Researcher: The target is the molybdenum cofactor carrier protein from Verrucomicrobiales: MKRLKVVGVMGCGHQGHEEFSLPLGRMLARLEVHLLTGGGSGVMQSVSEGFHSVAERPGLVLGILPGSHGNGSPVPPEGYPNKYVELVIRTHLPDRGEDGVSILSRNAINITTSDAVIILPGGSGTASEAKLAREFDKPVIGFGGGGSLLNINQAESLAEVEQFLRAAL

The starting design is a 70-residue minibinder: MRRVKVTLVAEGKDLERRGLPRSLRLEVEAEIDRNIAPAVAQVLEIILREVFGIEDEEEIRRIVEKILSR

In silico complex, binder last:
């Protein structure tokens, strides 16, 4: 099997933003890519649901999970992984560290593993991930307004997201 | 069809230079058959290269082949 590119999707952990995340997941599933999220709820779950719903897809749903008790505990927090994650990677790391953008975080591993990053609506945690994508020189685009306050280029449609991916991957 | 559970552990000052904790442990779980094994291999290679910083591609390949040949 040929190596597939990895598309990381970041967004709110409490709300799914399904008008954006479900169709995005379905579109990604038709490409030769793996989907990567943090494996939790909200956007992470609904984009994974969209991806998982497509039969005969080339790629898998990947999840890189935080630890629940900081360094030294492999037990993930409640709600991790969501039921659509097919390949689980457990870490012992916090979501984003004490300063919110620590490279000693699960989010940093998610970003470094991604070949391209898509930012959906979210809060400060999602903003931290967008900043990390820039720090690691990853191609990054916002969809549904994600990352707009950080001057990240915005896709106005799924077609524009797909065009971005064709240029970036 | 078999399940793979792999624990990758690295320690030392080299991790600090990469901005990682002095001790990093990752657990990878997947169900392997012929259709999924290449995807599992790819993910292990990415982790070894990008997270653990192994630069020698042949070493990465040997590690992954050993893991998956069991």
């Amino acid at each position: 099997m040929k190596r597939l590119k990895v598309v990381g999707v970041m967004g709110c952990g409490h709300q799914g933003h399904e008008e954006f995340s479900l169709p995005l997941g379905r579109m990604l599933a038709r490409l030769e890519v793996h989907l990567l999220t943090g494996g939790g709820s909200g956007v992470m779950q609904s984009v994974s649901e969209g991806f998982h719903s497509v039969a005969e897809r080339p790629g898998l749903v990947l999840g890189i999970l935080p630890g629940s008790h900081g360094n030294g505990s492999p037990v993930p927090p409640e709600g991790y992984p969501n039921k659509y994650v097919e390949l689980v990677i457990r870490t012992h790391l916090p979501d984003r560290g004490e300063d919110g953008v620590s490279i000693l975080s699960r989010n940093a591993i998610n970003i470094t593993t991604s070949d391209a990053v898509i930012i959906l609506p979210g809060g400060s945690g999602t903003a931290s991930e967008a900043k990390l994508a820039r720090e690691f020189d990853k191609p990054v685009i916002g969809f549904g307004g994600g990352g707009s306050l950080l001057n990240i280029n915005q896709a106005e449609s799924l077609a524009e997201v797909e065009q971005f991916l064709r240029a970036a991957l | 069809m078999r399940r793979v559970k792999v624990t990758l552990v690295a320690e030392g000052k080299d991790l600090e230079r990469r901005g990682l904790p002095r001790s990093l442990r990752l657990e990878v779980e997947a169900e392997i058959d012929r259709n999924i094994a290449p995807a599992v291999a790819q993910v292990l290679e990415i982790i070894l290269r990008e997270v653990f910083g192994i630069e020698d591609e042949e070493e990465i390949r040997r590690i992954v082949e050993k893991i998956l040949s069991r």

Where do they meet?

Modeller: The binder's second strand pairs with a target strand, E27 and E29 making backbone hydrogen bonds to target R90 and V88. Its second helix lays V43, I46 and I47 over target L62, L87, I89 and T113. All structures here are predicted, and every binding outcome is computed from them rather than measured. Each variant is compared with the parent, the best design so far.

Researcher: Would N35Q with A39S be a gain or a loss for binding?

Modeller: Neither, by prediction, so the parent stays. Binder loop position 35 has no lasting target contact with either amide. On the second helix, serine rests against target L60 just as the similarly small alanine does.

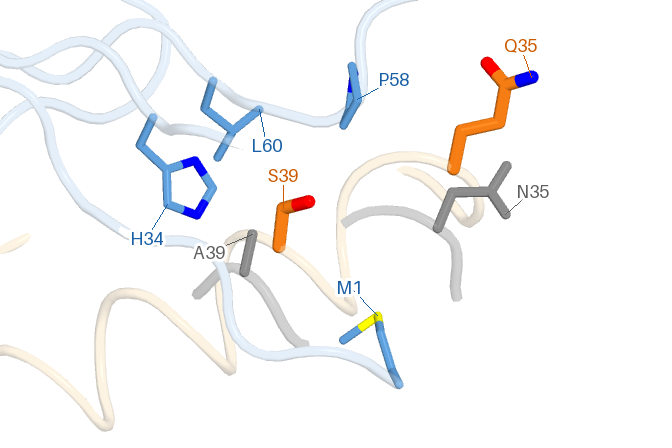
N35Q and A39S, with old side chains in gray, new ones in orange, and target M1, H34, P58 and L60 in blue. These views use one predicted model apiece and draw its polar contacts as dashes; the text counts only contacts that most of the models share.

Researcher: Would I46H strengthen the binder's grip?

Modeller: Yes, the predicted gain is large, and this becomes the parent. Isoleucine on the second helix lies against target R3 and T113. Histidine instead meets target V6 and hydrogen-bonds to the T113 backbone, so the site may suit a ring that can both pack and bond. Elsewhere, binder L20 settles against target T112 and F136.

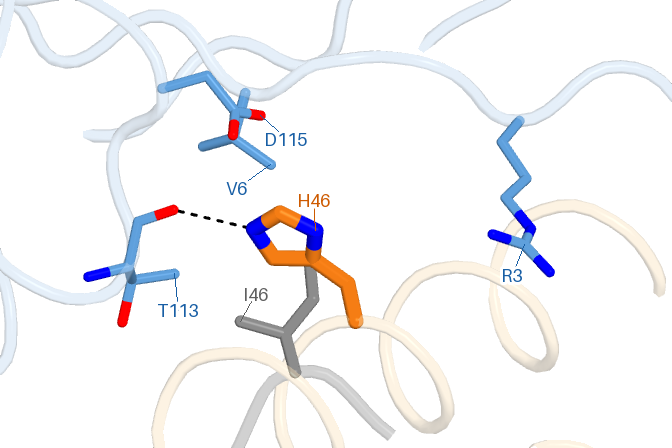
I46H beside target R3, V6, T113 and D115.

Researcher: Does R18Y cost us anything?

Modeller: Yes, a great deal of predicted binding. Arginine on the first helix only grazes target T112 and F136, and tyrosine holds no contact. Binder L20 also leaves those two residues, which may matter more.

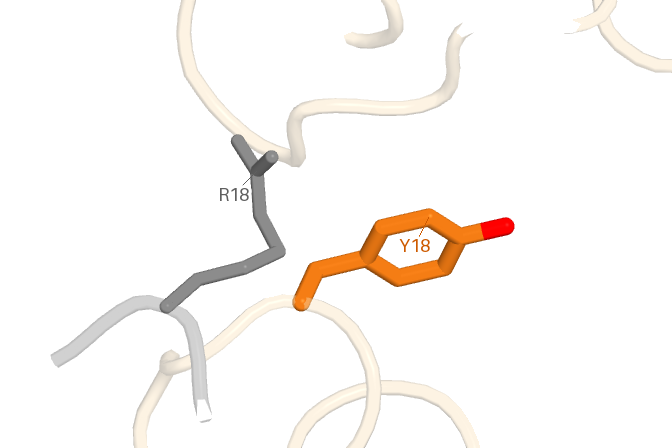
R18Y, with the old binder laid onto the new pose and no target residue near enough to draw.

Researcher: Can H46I with V51L out-bind the parent?

Modeller: No, it is predicted to fall far short. Isoleucine touches target T113 but cannot hydrogen-bond to its backbone, and the V6 contact goes. Further along the helix, position 51 moves from target T113 to I109. Binder L20 loses its packing too, and either swap could contribute.

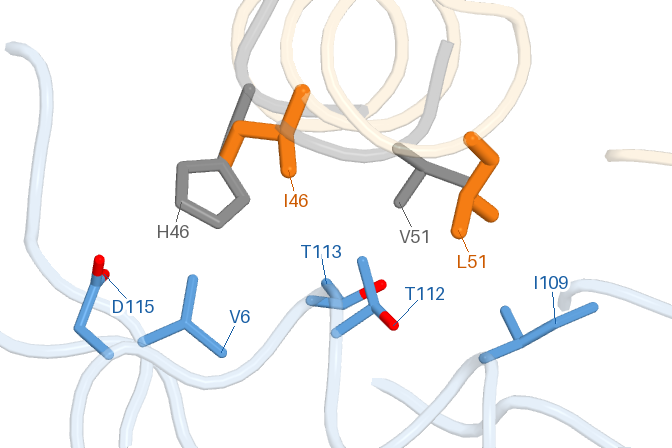
H46I and V51L among target V6, I109, T112, T113 and D115.

Researcher: Is it fair to say that R18I with E57P outperforms the parent?

Modeller: No, its modelled binding is far weaker. Isoleucine packs against target T112, but binder L20 loses both T112 and F136. Proline removes the third helix's salt bridge to target R3 and may distort that helix. The two effects cannot be separated here.

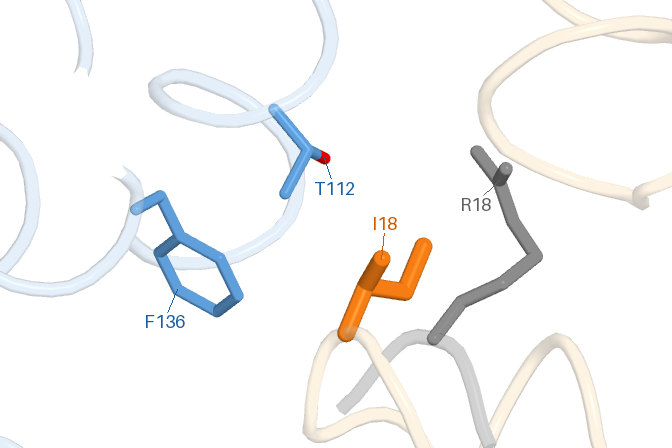
R18I beside target T112 and F136.

Researcher: Rank L24A against the parent: which binds more strongly?

Modeller: The parent, by a wide predicted margin. Leucine on the second strand covers hydrophobic target I109, which alanine seems too short to reach. The binder shifts, and its L20 leaves target T112 and F136.

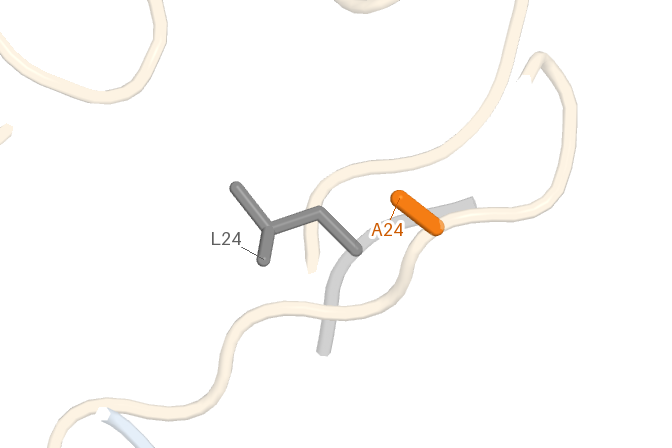
L24A, with the old binder overlaid on the new pose and no target residue within drawing range.

Researcher: Would L24R be a gain or a loss?

Modeller: A large predicted loss. Arginine also fails to hold target I109, and the pose shifts again. With both a short side chain and a long charged one faring poorly, this position probably needs nonpolar bulk.

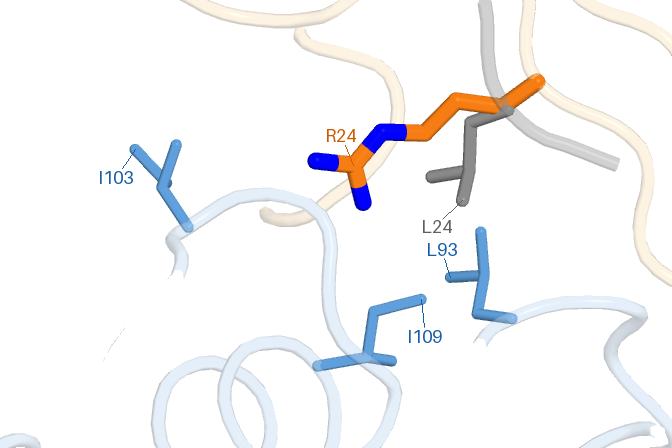
L24R near target L93, I103 and I109.

Researcher: Would I32V with H46I tighten the grip?

Modeller: No, the modelled grip is much weaker. Strand position 32 has no stable target contact either way. Isoleucine at 46 again gives up target V6 and the T113 backbone bond, and binder L20 detaches. That repetition makes H46I the likelier cause.

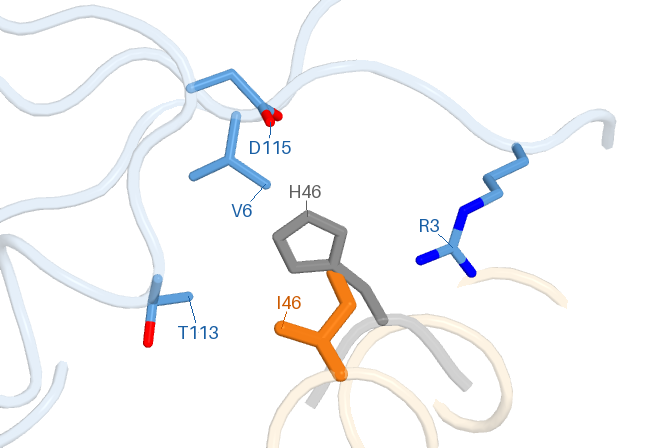
H46I beside target R3, V6, T113 and D115.

Researcher: Does L20K with E27D cost any binding?

Modeller: Yes, the computed loss is large. Loop residue L20 lies against target T112 and F136, whereas lysine holds neither, and the binder shifts. Aspartate at 27 keeps the backbone bond to target R90. I suspect the charge placed at a largely nonpolar patch, though neither swap is isolated.

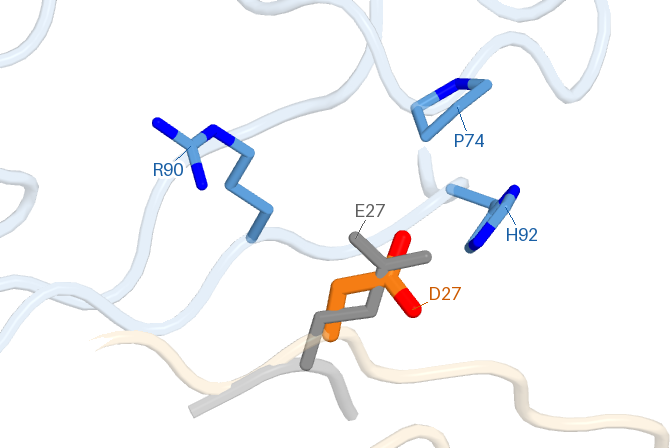
E27D near target P74, R90 and H92.

Researcher: Can L26M with V40A out-bind the parent?

Modeller: No, it falls short in the prediction. On the strand, methionine keeps target T91 and I109 but loses I89. On the helix, alanine gives up valine's contact with target L87 and just brushes L60. Binder V28 and I47 lose target L87 and I89 respectively, suggesting a looser hydrophobic centre.

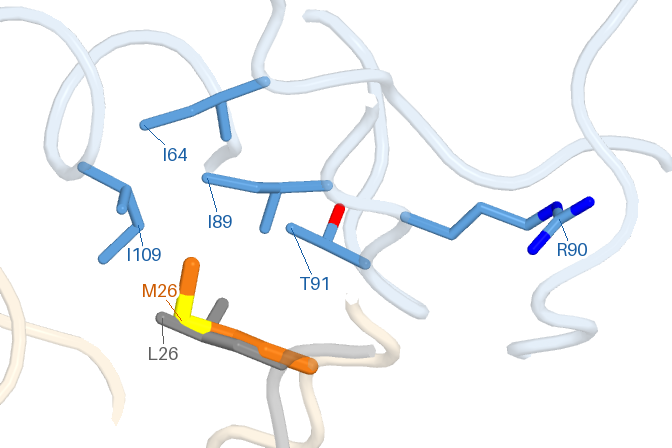
L26M among target I64, I89, R90, T91 and I109.

Researcher: Is it correct that I36Q outperforms the parent?

Modeller: Yes, it is predicted to bind better and is carried forward. In the parent, this second-helix isoleucine has no consistent contact, while glutamine rests on target L60. Its flexible chain may reach the leucine while leaving the amide in water.

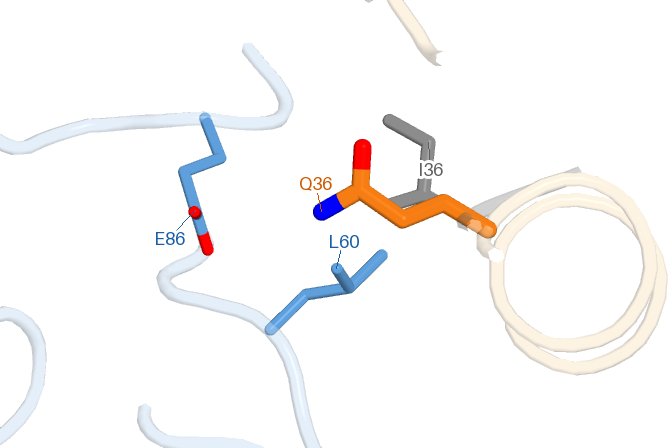
I36Q beside target L60 and E86.

Researcher: Which binds more strongly, Q42D or the parent?

Modeller: The variant is predicted stronger and becomes the parent. Glutamine on the second helix leans on target R3 and hydrogen-bonds to the L4 backbone. Aspartate keeps that bond and trades the R3 packing for a hydrogen bond to target H34. Its negative charge may also suit nearby target K2 and R3.

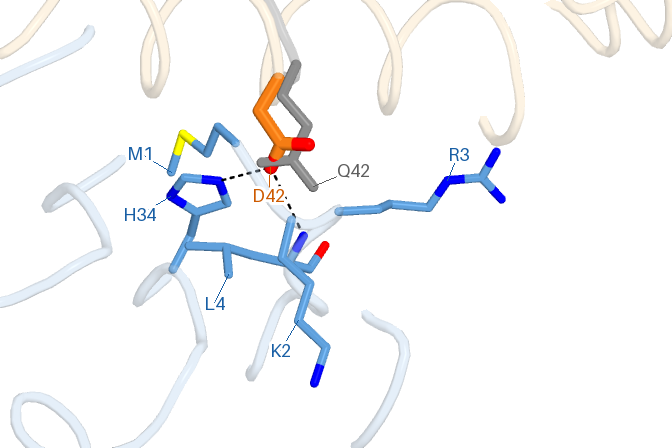
Q42D among target M1, K2, R3, L4 and H34.

Researcher: Would R18Y with E27D be a gain or a loss?

Modeller: A predicted loss. Tyrosine skims target T112 and F136 as arginine does. Aspartate keeps the backbone bond and salt bridge to target R90, but packs against R90 instead of P74. Binder P21 loses target L93. These small changes offer no clear explanation.

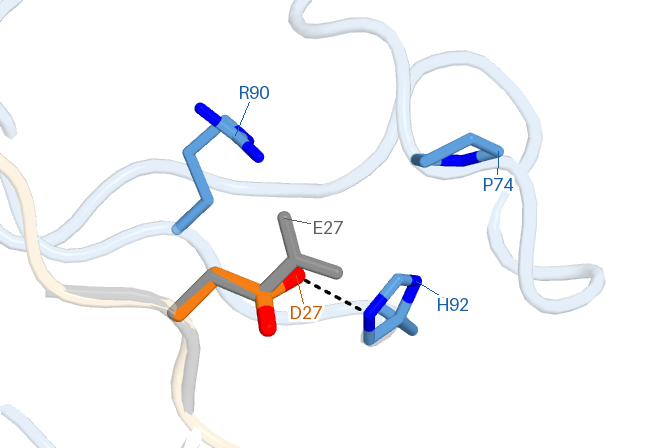
E27D beside target P74, R90 and H92.

Researcher: Would R18Y alone strengthen this parent's grip?

Modeller: No, it greatly weakens the predicted grip, so tyrosine needs no second swap to do harm. Both side chains only graze target T112 and F136. Binder E27 loses its salt bridge to target R90, and binder A39 loses target M1, but the local contacts do not explain the drop.

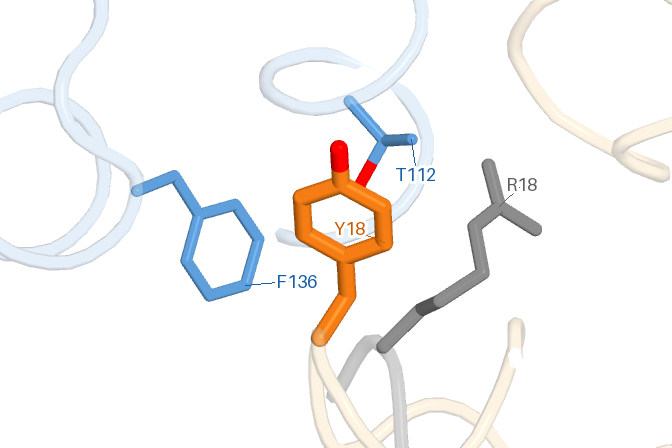
R18Y beside target T112 and F136.

Researcher: Does R22F cost us anything?

Modeller: No, predicted binding holds, though without a gain the parent stays. Neither side chain engages the target from this loop. The salt bridge from binder E27 to target R90 disappears, as does binder P21's contact with target L93, so both seem dispensable.

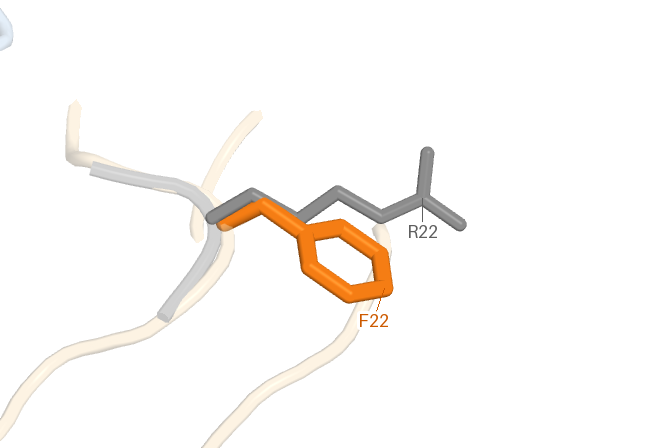
R22F, with no target residue close enough to show.

Researcher: Can G19Y with D42M out-bind the parent?

Modeller: No, it is expected to bind far more weakly. Loop glycine 19 lightly touches target I103, A108 and F136, while tyrosine finds no stable partner. Methionine lies against target M1 and K2 but forfeits the hydrogen bonds to L4 and H34. Lost bonds, a disturbed loop or both could be responsible.

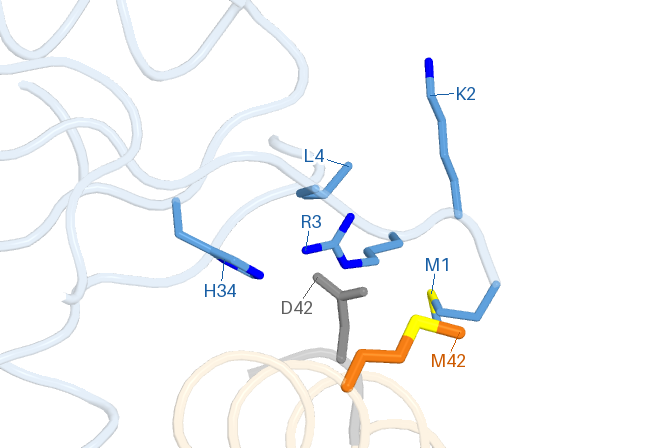
D42M among target M1, K2, R3, L4 and H34.

Researcher: Is it fair to say that K5R with Q36N outperforms the parent?

Modeller: Yes, predicted binding improves, and both swaps are kept. On the first strand, arginine leaves a positive charge near target R90, as lysine does. Glutamine 36 only brushes target L60 and E86 in this parent, and asparagine brushes L60 alone. Binder E50 no longer sits close to the like-charged target D115, but that also happens in weaker variants, so the gain is unexplained.

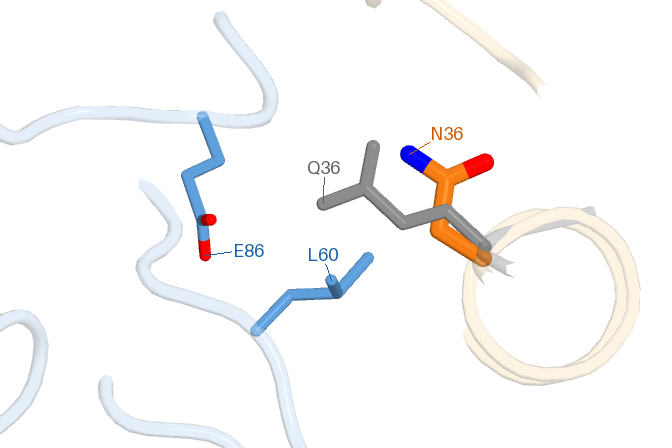
Q36N beside target L60 and E86.

Researcher: Rank A37L with H46I against the parent: which binds more strongly?

Modeller: The parent is predicted to be far stronger. Helix position 37 makes no regular target contact with either residue. Isoleucine at 46 keeps target V6 this time but lacks the T113 backbone bond, suggesting that packing alone cannot replace histidine. Binder E57 also loses its salt bridge to target R3.

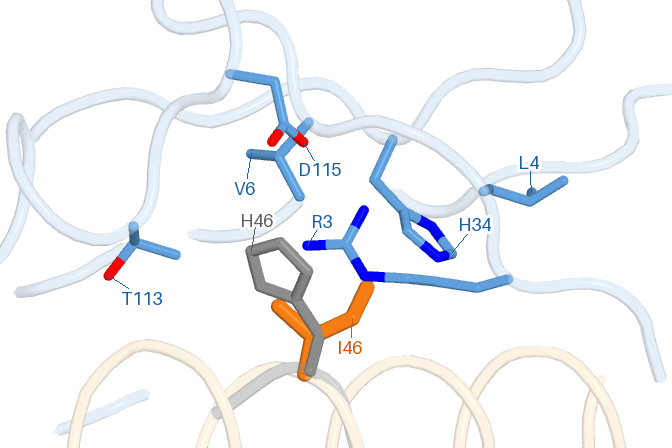
H46I among target R3, L4, V6, H34, T113 and D115.

Researcher: Which design is best overall?

Modeller: The one carrying K5R, I36N, Q42D and I46H. Its interface is confidently modelled, and it is predicted to bind far better than the start: MRRVRVTLVAEGKDLERRGLPRSLRLEVEAEIDRNNAPAVADVLEHILREVFGIEDEEEIRRIVEKILSR

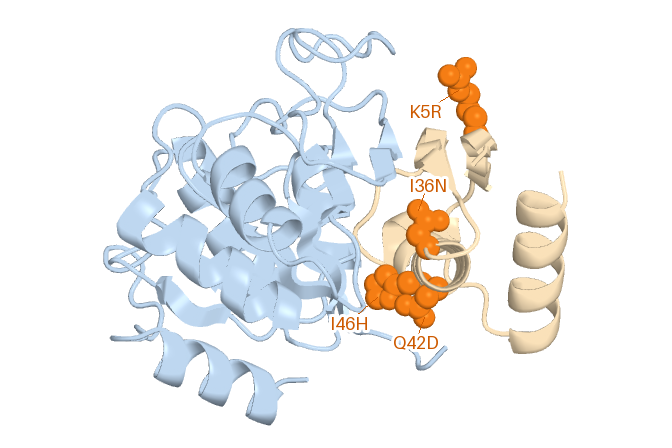
The final complex, with the target pale blue, the binder pale orange, and the K5R, I36N, Q42D and I46H side chains as orange spheres.

Researcher: What does this target want from a binder?

Modeller: The predictions favor a strand paired with target V88 and R90, next to a hydrophobic centre where binder L26, V28, V43 and I47 cover target L87 and I89. They favor leucine at binder positions 20 and 24, against target T112 and I109. On the second helix, they prefer polar side chains with specific partners: histidine at 46 for the target T113 backbone, and aspartate at 42 for target H34 and the L4 backbone. An amide suits binder position 36, while 22, 35 and 39 tolerate the swaps tried.

In the binder, they argue against alanine or arginine at 24, tyrosine at 18 and isoleucine at 46. Less certainly, because the swaps come in pairs, they also disfavor lysine at 20, methionine at 42, proline at 57 and thinner packing over the hydrophobic centre.